Side-chain replacements in a nanobody against a HIRAN domain protein

The target is a HIRAN domain-containing protein from Bacteroidota, possibly one domain of a longer chain. Its site spans helix, strand and loop, mixing aromatic side chains with charged ones.

Target sequence: MKTLALSSTENIVLPKMGIMTQLIELSRHDYIYVKNHLNENTPLIIELDKSRYWDENALAVFYKGFKLGYLNQTISKVVKKLMTKYGGVSAILKHKTTAKMPFDGIDILIKIG

Starting nanobody: AVQLQASGGGFVQPGGSLRLSCAASGFTFSSALMGWFRQAPGKEREFVSAIDGSGGDTYYADSVKGRFTISRDNSKNTVYLQMNSLRAEDTATYYCAAKRSSRSSGFMDDAYWGQGTQVTVSS

Here is the predicted structure of the unmutated complex.
């Protein structure tokens, strides 16, 4: 939710600012081990992955200690700047498409705190 | 250096029980996500169970839920797998694994692995 400071009126509610995106590489990491623990609004953690020397903006997404996948490059650039500027972001699972692997999909909502 | 020493495997009849242990050293055990994996001949290594550093969250493959229990003793740097109601399909080499902390790694990427211990369930 983006907060706007108003001088005298508190009835205006701005739309909550967030970034909706689908994880990439879901089939390559720990998702299969924990997929049945992932539900709508499950909290997720976003961390910079410095081991990817070819992508200084690589952001990995975790459920607790399990790596689920990554943000795509375009989203990663934006989110990394936001994390730096605001000291962090929050992420939650918003939608899980349950199909036969590798066709499962995870949509997440990333918000500025 | 990181060391993970798995033990407690053996031969057991179907319906029997075994308890595996994994003694750990060379890292901060109390904060580490620990896991058990297994590999039968001709098959890919598969996830069995995992437990977080506090022991509060446990995870199980569907094939072992209700029969296997993971636990840990942080004072002894040891993780355990109690295996009850064993079946022939549980026959495998069982591996203890520690997820590398805080480097954006997962078990498929970059875990520390121990030597396996053989579990054979046969009538």
């Amino acid at each position: 939710m983006k907060t706007l400071a108003l001088s005298s009126t508190e009835n205006i509610v701005l739309p909550k600012m967030g970034i909706m995106t689908q994880l990439i590489e879901l089939s390559r990491h720990d998702y299969i081990y924990v997929k049945n623990h992932l539900n709508e609004n499950t909290p997720l953690i976003i961390e910079l992955d410095k081991s990817r020397y070819w992508d200084e903006n690589a952001l990995a997404v975790f459920y607790k200690g399990f790596k689920l996948g990554y943000l795509n490059q375009t989203i990663s650039k934006v989110v990394k700047k936001l994390m730096t500027k605001y000291g962090g972001v929050s992420a939650i699972l918003k939608h899980k498409t349950t199909a036969k692997m590798p066709f499962d999909g995870i949509d997440i909502l990333i918000k500025i705190g | 250096a990181v060391q993970l020493q798995a033990s407690g495997g053996g031969f057991v009849q179907p319906g029997g029980s075994l308890r595996l242990s994994c003694a750990a050293s060379g890292f901060t055990f109390s904060s580490a996500l620990m896991g058990w994996f297994r590999q039968a001949p001709g098959k890919e290594r598969e996830f069995v169970s995992a437990i977080d550093g506090s022991g509060g969250d446990t995870y199980y493959a569907d094939s072992v839920k209700g029969r296997f229990t993971i636990s840990r003793d942080n004072s002894k740097n040891t993780v355990y797998l109690q295996m009850n109601s064993l079946r022939a399909e549980d026959t495998a080499t069982y591996y203890c694994a520690a997820k590398r902390s805080s480097r954006s790694s997962g078990f498929m990427d970059d875990a520390y692995w121990g030597q396996g211990t053989q579990v054979t369930v046969s009538s």

All structures and binding effects here are a prediction model's presumably reasonable guesses, not measurements. Numbering is sequential along each chain, and residues belong to the nanobody unless marked as the target's. Each round is compared with the reference, the best design so far, initially the starting nanobody.

Problem 1. What follows when F107G removes an aromatic side chain from CDR3?

Solution. Predicted binding is essentially unchanged, so the reference stays. Phe107 rests against target Phe66 and makes a backbone hydrogen bond to target Asp30, whereas glycine only grazes target Asp30 and Lys67. The nanobody shifts and Ser104 loses its contacts, but a new hydrogen bond from Lys99 to the backbone of target Gly65 may compensate.

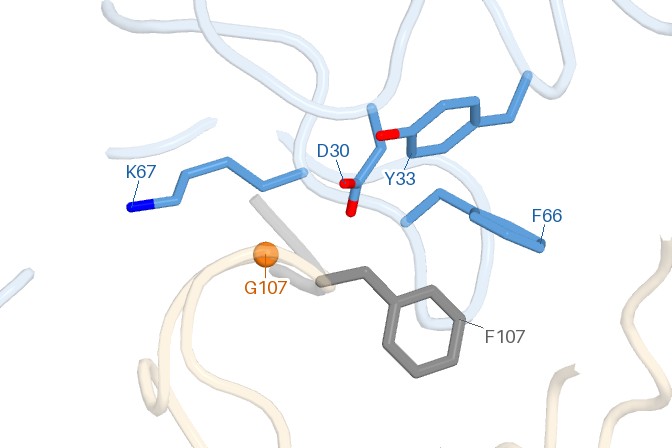
F107G, with the old side chain gray, the new residue orange, and target Asp30, Tyr33, Phe66 and Lys67 blue. Only one of the repeated predictions is pictured each time, with dashes for its possible hydrogen bonds; the text follows the consensus of the predictions, so the two can differ.

Problem 2. How does R103Y, trading charge for a ring in CDR3, fare?

Solution. It ranks about the same and is not kept. Neither residue holds a lasting contact with the target, which probably explains the tolerance.

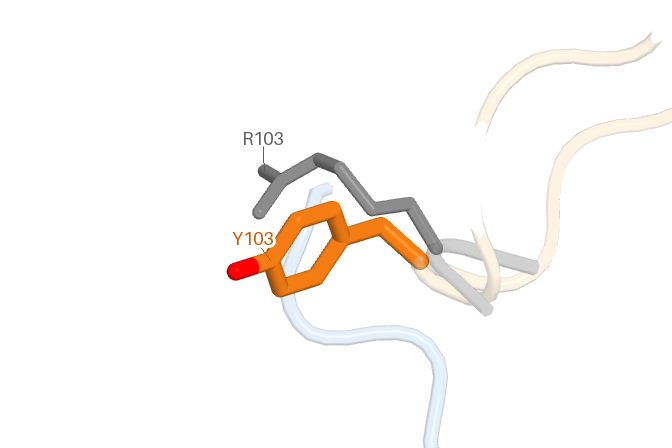
R103Y, with no target residue near enough to draw.

Problem 3. S104T adds a methyl group in CDR3. What is the effect?

Solution. Computed binding stays about level, and serine remains. Both residues lie against target Asp49 and hydrogen-bond through the backbone to target Lys67, so the methyl seems to add little.

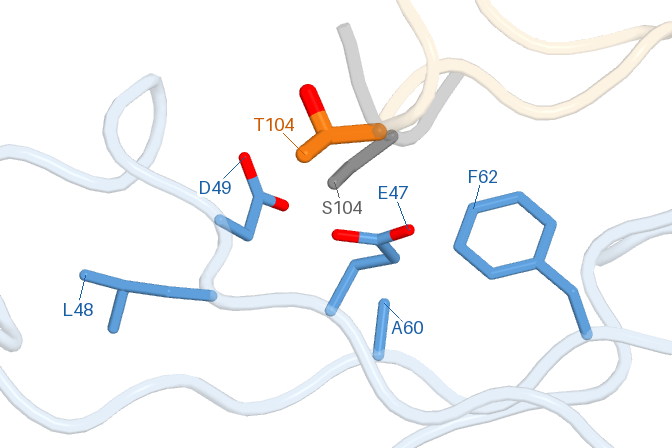
S104T beside target Glu47, Leu48, Asp49 and Phe62.

Problem 4. What does K99W do in CDR3?

Solution. It is predicted to weaken binding greatly. Lys99 fits against target Gly65, while the tryptophan variant cannot be placed reliably. A rigid indole may not fit where a flexible, charged chain does.

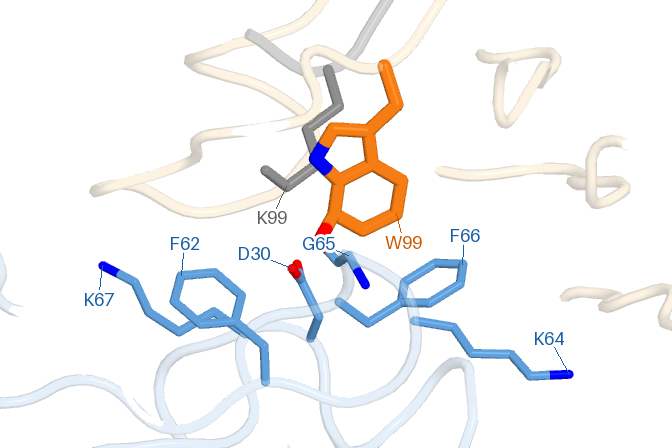
K99W near target Asp30, Phe62, Gly65 and Phe66.

Problem 5. How does D109L, making an acidic CDR3 position nonpolar, compare?

Solution. It ranks far lower. Asp109 hydrogen-bonds to target His29 and forms a salt bridge with target Lys67. Leucine's side chain can do neither, plausibly why no dependable binding arrangement emerges.

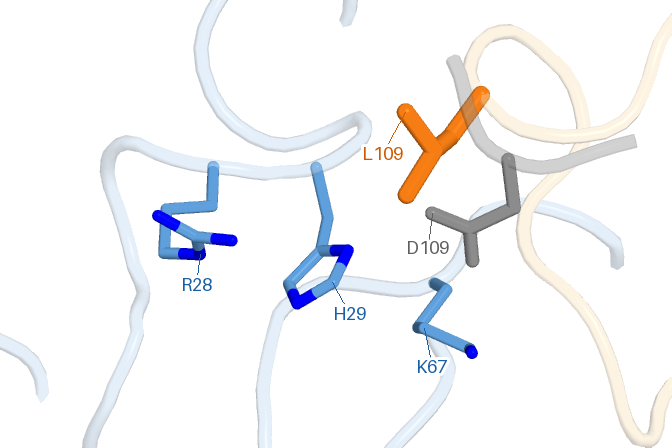
D109L with target Arg28, His29 and Lys67.

Problem 6. What happens when F107N puts an amide in CDR3?

Solution. Predicted binding is reduced. Phe107's contacts with target Asp30 and Phe66 give way to an uncertain placement of the nanobody. Since glycine is tolerated, losing the ring is an insufficient explanation; a polar amide may be costly beside target Phe66.

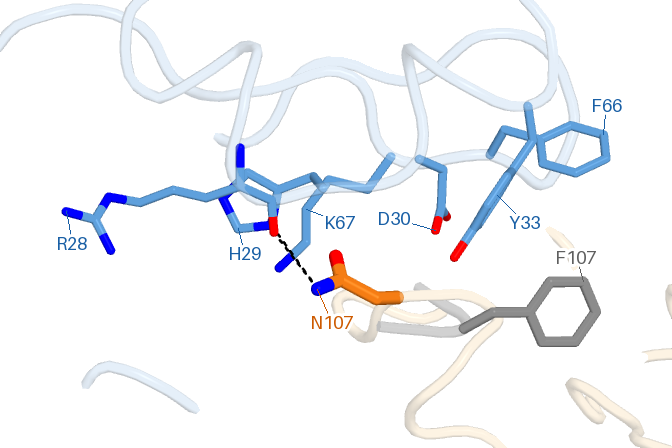
F107N among target Asp30, Tyr33, Phe66 and Lys67.

Problem 7. D52T removes a negative charge from CDR2. How does it rank?

Solution. It ranks higher and becomes the reference. Asp52 has no stable contact, and Thr52 merely brushes target Lys64. The benefit may be indirect: Tyr59 now meets target Val34 and hydrogen-bonds to target Tyr63, while Lys99 reaches target Phe62.

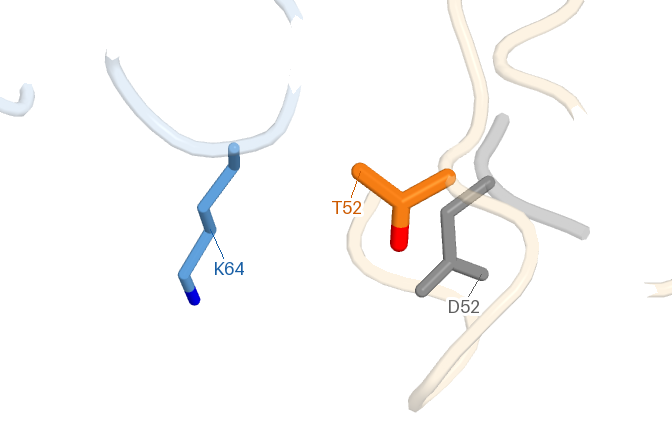
D52T next to target Lys64.

Problem 8. What comes of S104R, a long, basic replacement in CDR3?

Solution. Computed binding goes down. In this reference, Ser104 contacts target Glu47, Leu48, Asp49, Phe62 and Lys67. Arginine loses the hydrogen bond to target Glu47 and the packing with target Phe62, and Tyr59 loses its new hydrogen bond. Size may matter more here than attraction to nearby acids.

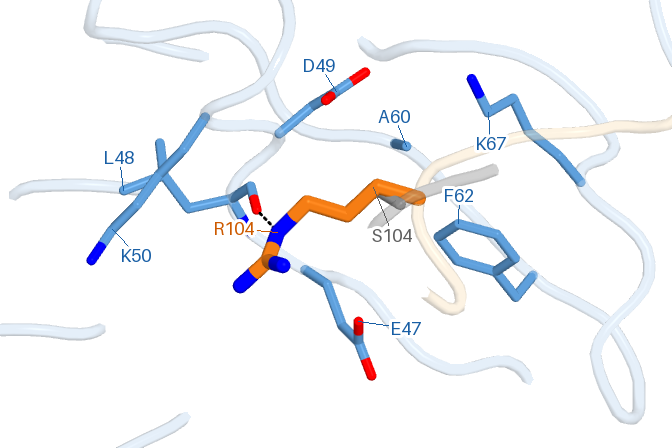
S104R with target Glu47, Leu48, Asp49, Phe62 and Lys67.

Problem 9. How does G106M + M108A, relocating a CDR3 methionine, fare?

Solution. The pair is computed to be strongly unfavorable. Gly106 skims target Asp30 and Lys67, while Met108 lies against target His29 and Tyr33 and makes a backbone hydrogen bond to target Asp30. The variant has no trustworthy placement. Crowding at 106, lost packing at 108 or both could be responsible.

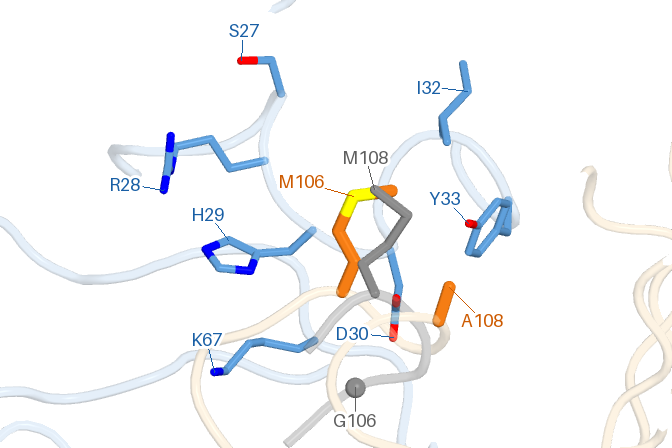
G106M + M108A overlaid on the earlier pose, with target His29, Asp30, Tyr33 and Lys67.

Problem 10. What results from D110G, which removes an acidic CDR3 side chain?

Solution. Predicted binding is improved, and Gly110 is carried forward. Neither residue steadily touches the target. Elsewhere, Phe107 gains packing with target Tyr33, Lys99 trades its packing for a hydrogen bond to the backbone of target Gly65, and Met108 leaves target His29. Glycine may let the loop settle differently.

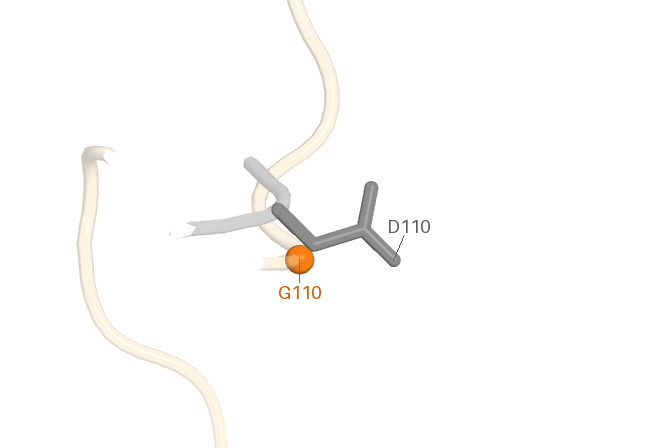
D110G, with no target residue within drawing range.

Problem 11. What is the effect of two CDR3 serines, R103S + G106S?

Solution. Computed binding goes up, and both join the reference. Position 103 only grazes target Phe62 either way. Unlike glycine, Ser106 nestles against target His29 and Lys67 and hydrogen-bonds to that histidine, while Asp109 loses its bonds to both. Ser106 appears to take over those partners, although neither replacement can be credited alone.

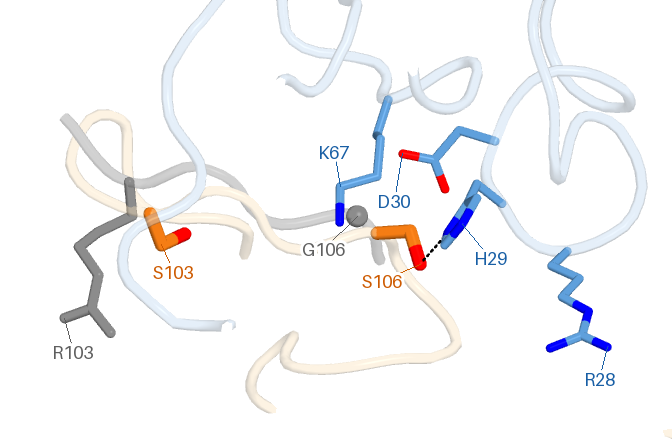
R103S + G106S with target Arg28, His29, Asp30 and Lys67.

Problem 12. How does L33M + T52Y, spanning CDR1 and CDR2, compare?

Solution. It ranks lower. Met33 keeps leucine's contacts with target Gly65 and Phe66, and Tyr52 adds packing against target Lys64 and Gly65. However, the reference's salt bridge from Lys99 to target Asp30 disappears, as do Ser106's hydrogen bond and Ser104's contact with target Asp49. These CDR3 losses may outweigh the added packing.

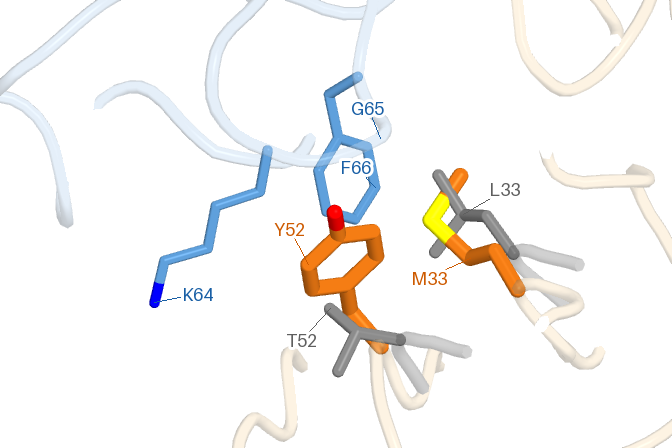
L33M + T52Y beside target Lys64, Gly65 and Phe66.

Problem 13. What happens when L33A shortens a CDR1 side chain?

Solution. Predicted binding is sharply reduced. Leucine covers target Gly65 and Phe66, but alanine scarcely reaches the latter. New contacts from Thr52 and Asp57 apparently cannot replace this nonpolar cover.

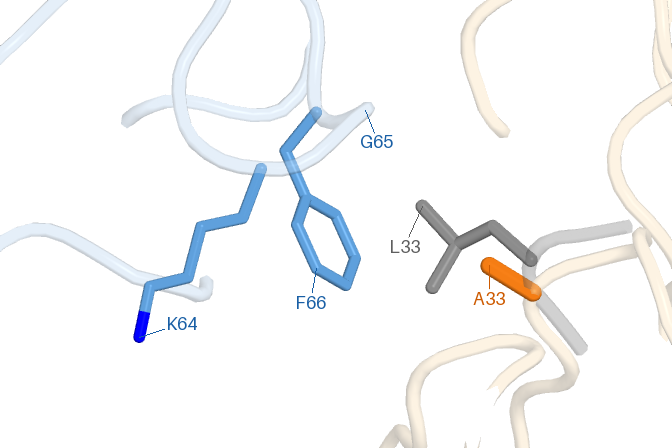
L33A facing target Lys64, Gly65 and Phe66.

Problem 14. How do two CDR3 tyrosines, S104Y + F107Y, fare?

Solution. They rank far lower. Tyr104 retains serine's contacts and adds packing with target Glu47 and Phe62, while Tyr107 keeps phenylalanine's contacts with target Asp30, Tyr33 and Phe66. The contacts do not explain the drop.

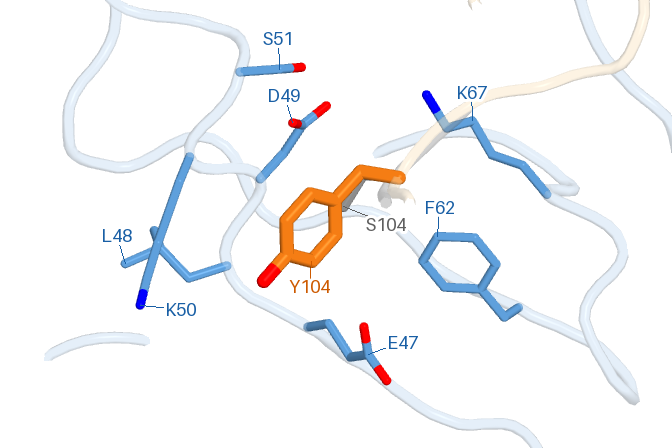
S104Y with target Glu47, Asp49, Phe62 and Lys67.

Problem 15. T52D + S106P restores a CDR2 aspartate and puts proline in CDR3. What follows?

Solution. Computed binding goes down steeply. Asp52 gains a salt bridge with target Lys64, and Pro106 still lies against target His29 and Lys67 but lacks serine's hydrogen bond. Phe37 and Phe107 lose target Tyr33, and Lys99 loses its salt bridge. Proline may distort the loop, though reversing round 7 could also contribute.

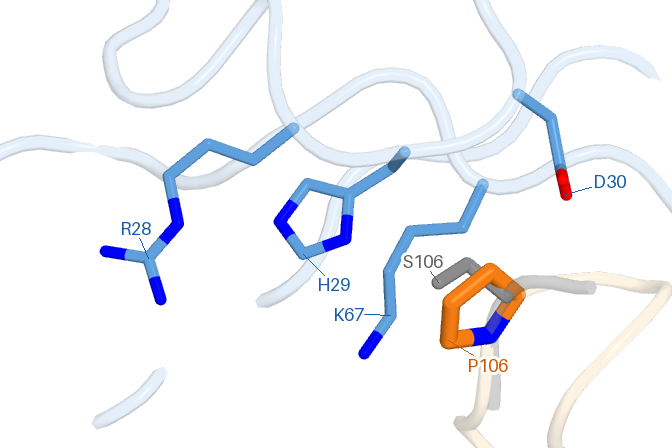
S106P near target Arg28, His29, Asp30 and Lys67.

Problem 16. What does S106I, a branched nonpolar replacement in CDR3, do?

Solution. It is predicted to weaken binding greatly. Ile106 gives up target His29 and Lys67, instead touching target Phe66 and making a backbone hydrogen bond to target Asp30. This suggests that serine's spot suits a small residue.

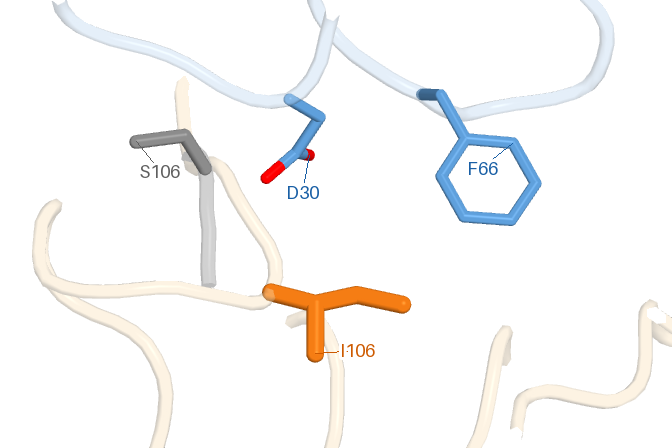
S106I with target Asp30 and Phe66, the old binder overlaid on the new pose.

The best design is the reference from round 11, carrying D52T + R103S + G106S + D110G. It ranks far higher than the start, and its interface is predicted with confidence.

Final nanobody: AVQLQASGGGFVQPGGSLRLSCAASGFTFSSALMGWFRQAPGKEREFVSAITGSGGDTYYADSVKGRFTISRDNSKNTVYLQMNSLRAEDTATYYCAAKRSSSSSSFMDGAYWGQGTQVTVSS

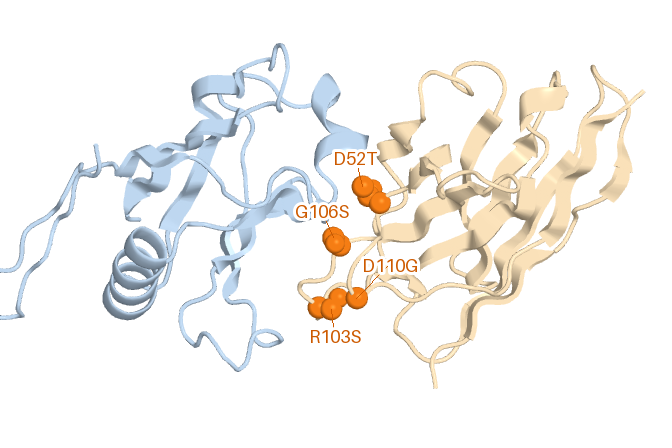
The final complex, with the target pale blue, the nanobody pale orange and changed side chains as orange spheres.

The predictions favor nonpolar cover for the target's aromatic residues. Leu33, Ala50, Tyr59 and Phe107 gather around target Phe66, while framework Phe37 and Phe47 join Phe107 at target Tyr33. Of these, Leu33 has the clearest evidence that its bulk matters. Polar contacts complete the site: Asp57 pairs with target Lys64, Lys99 with target Asp30, and backbone hydrogen bonds link positions 104 and 107 to target Lys67 and Asp30, respectively.

They also favor small residues: serine or threonine at 104, threonine at 52, glycine at 110, and serine at 106, introduced together with Ser103. They disfavor alanine at 33, tryptophan at 99, asparagine at 107, bulky side chains at 104 or 106, and leucine at 109 while aspartate there engages target His29 and Lys67. Extra local contacts alone do not assure better predicted binding.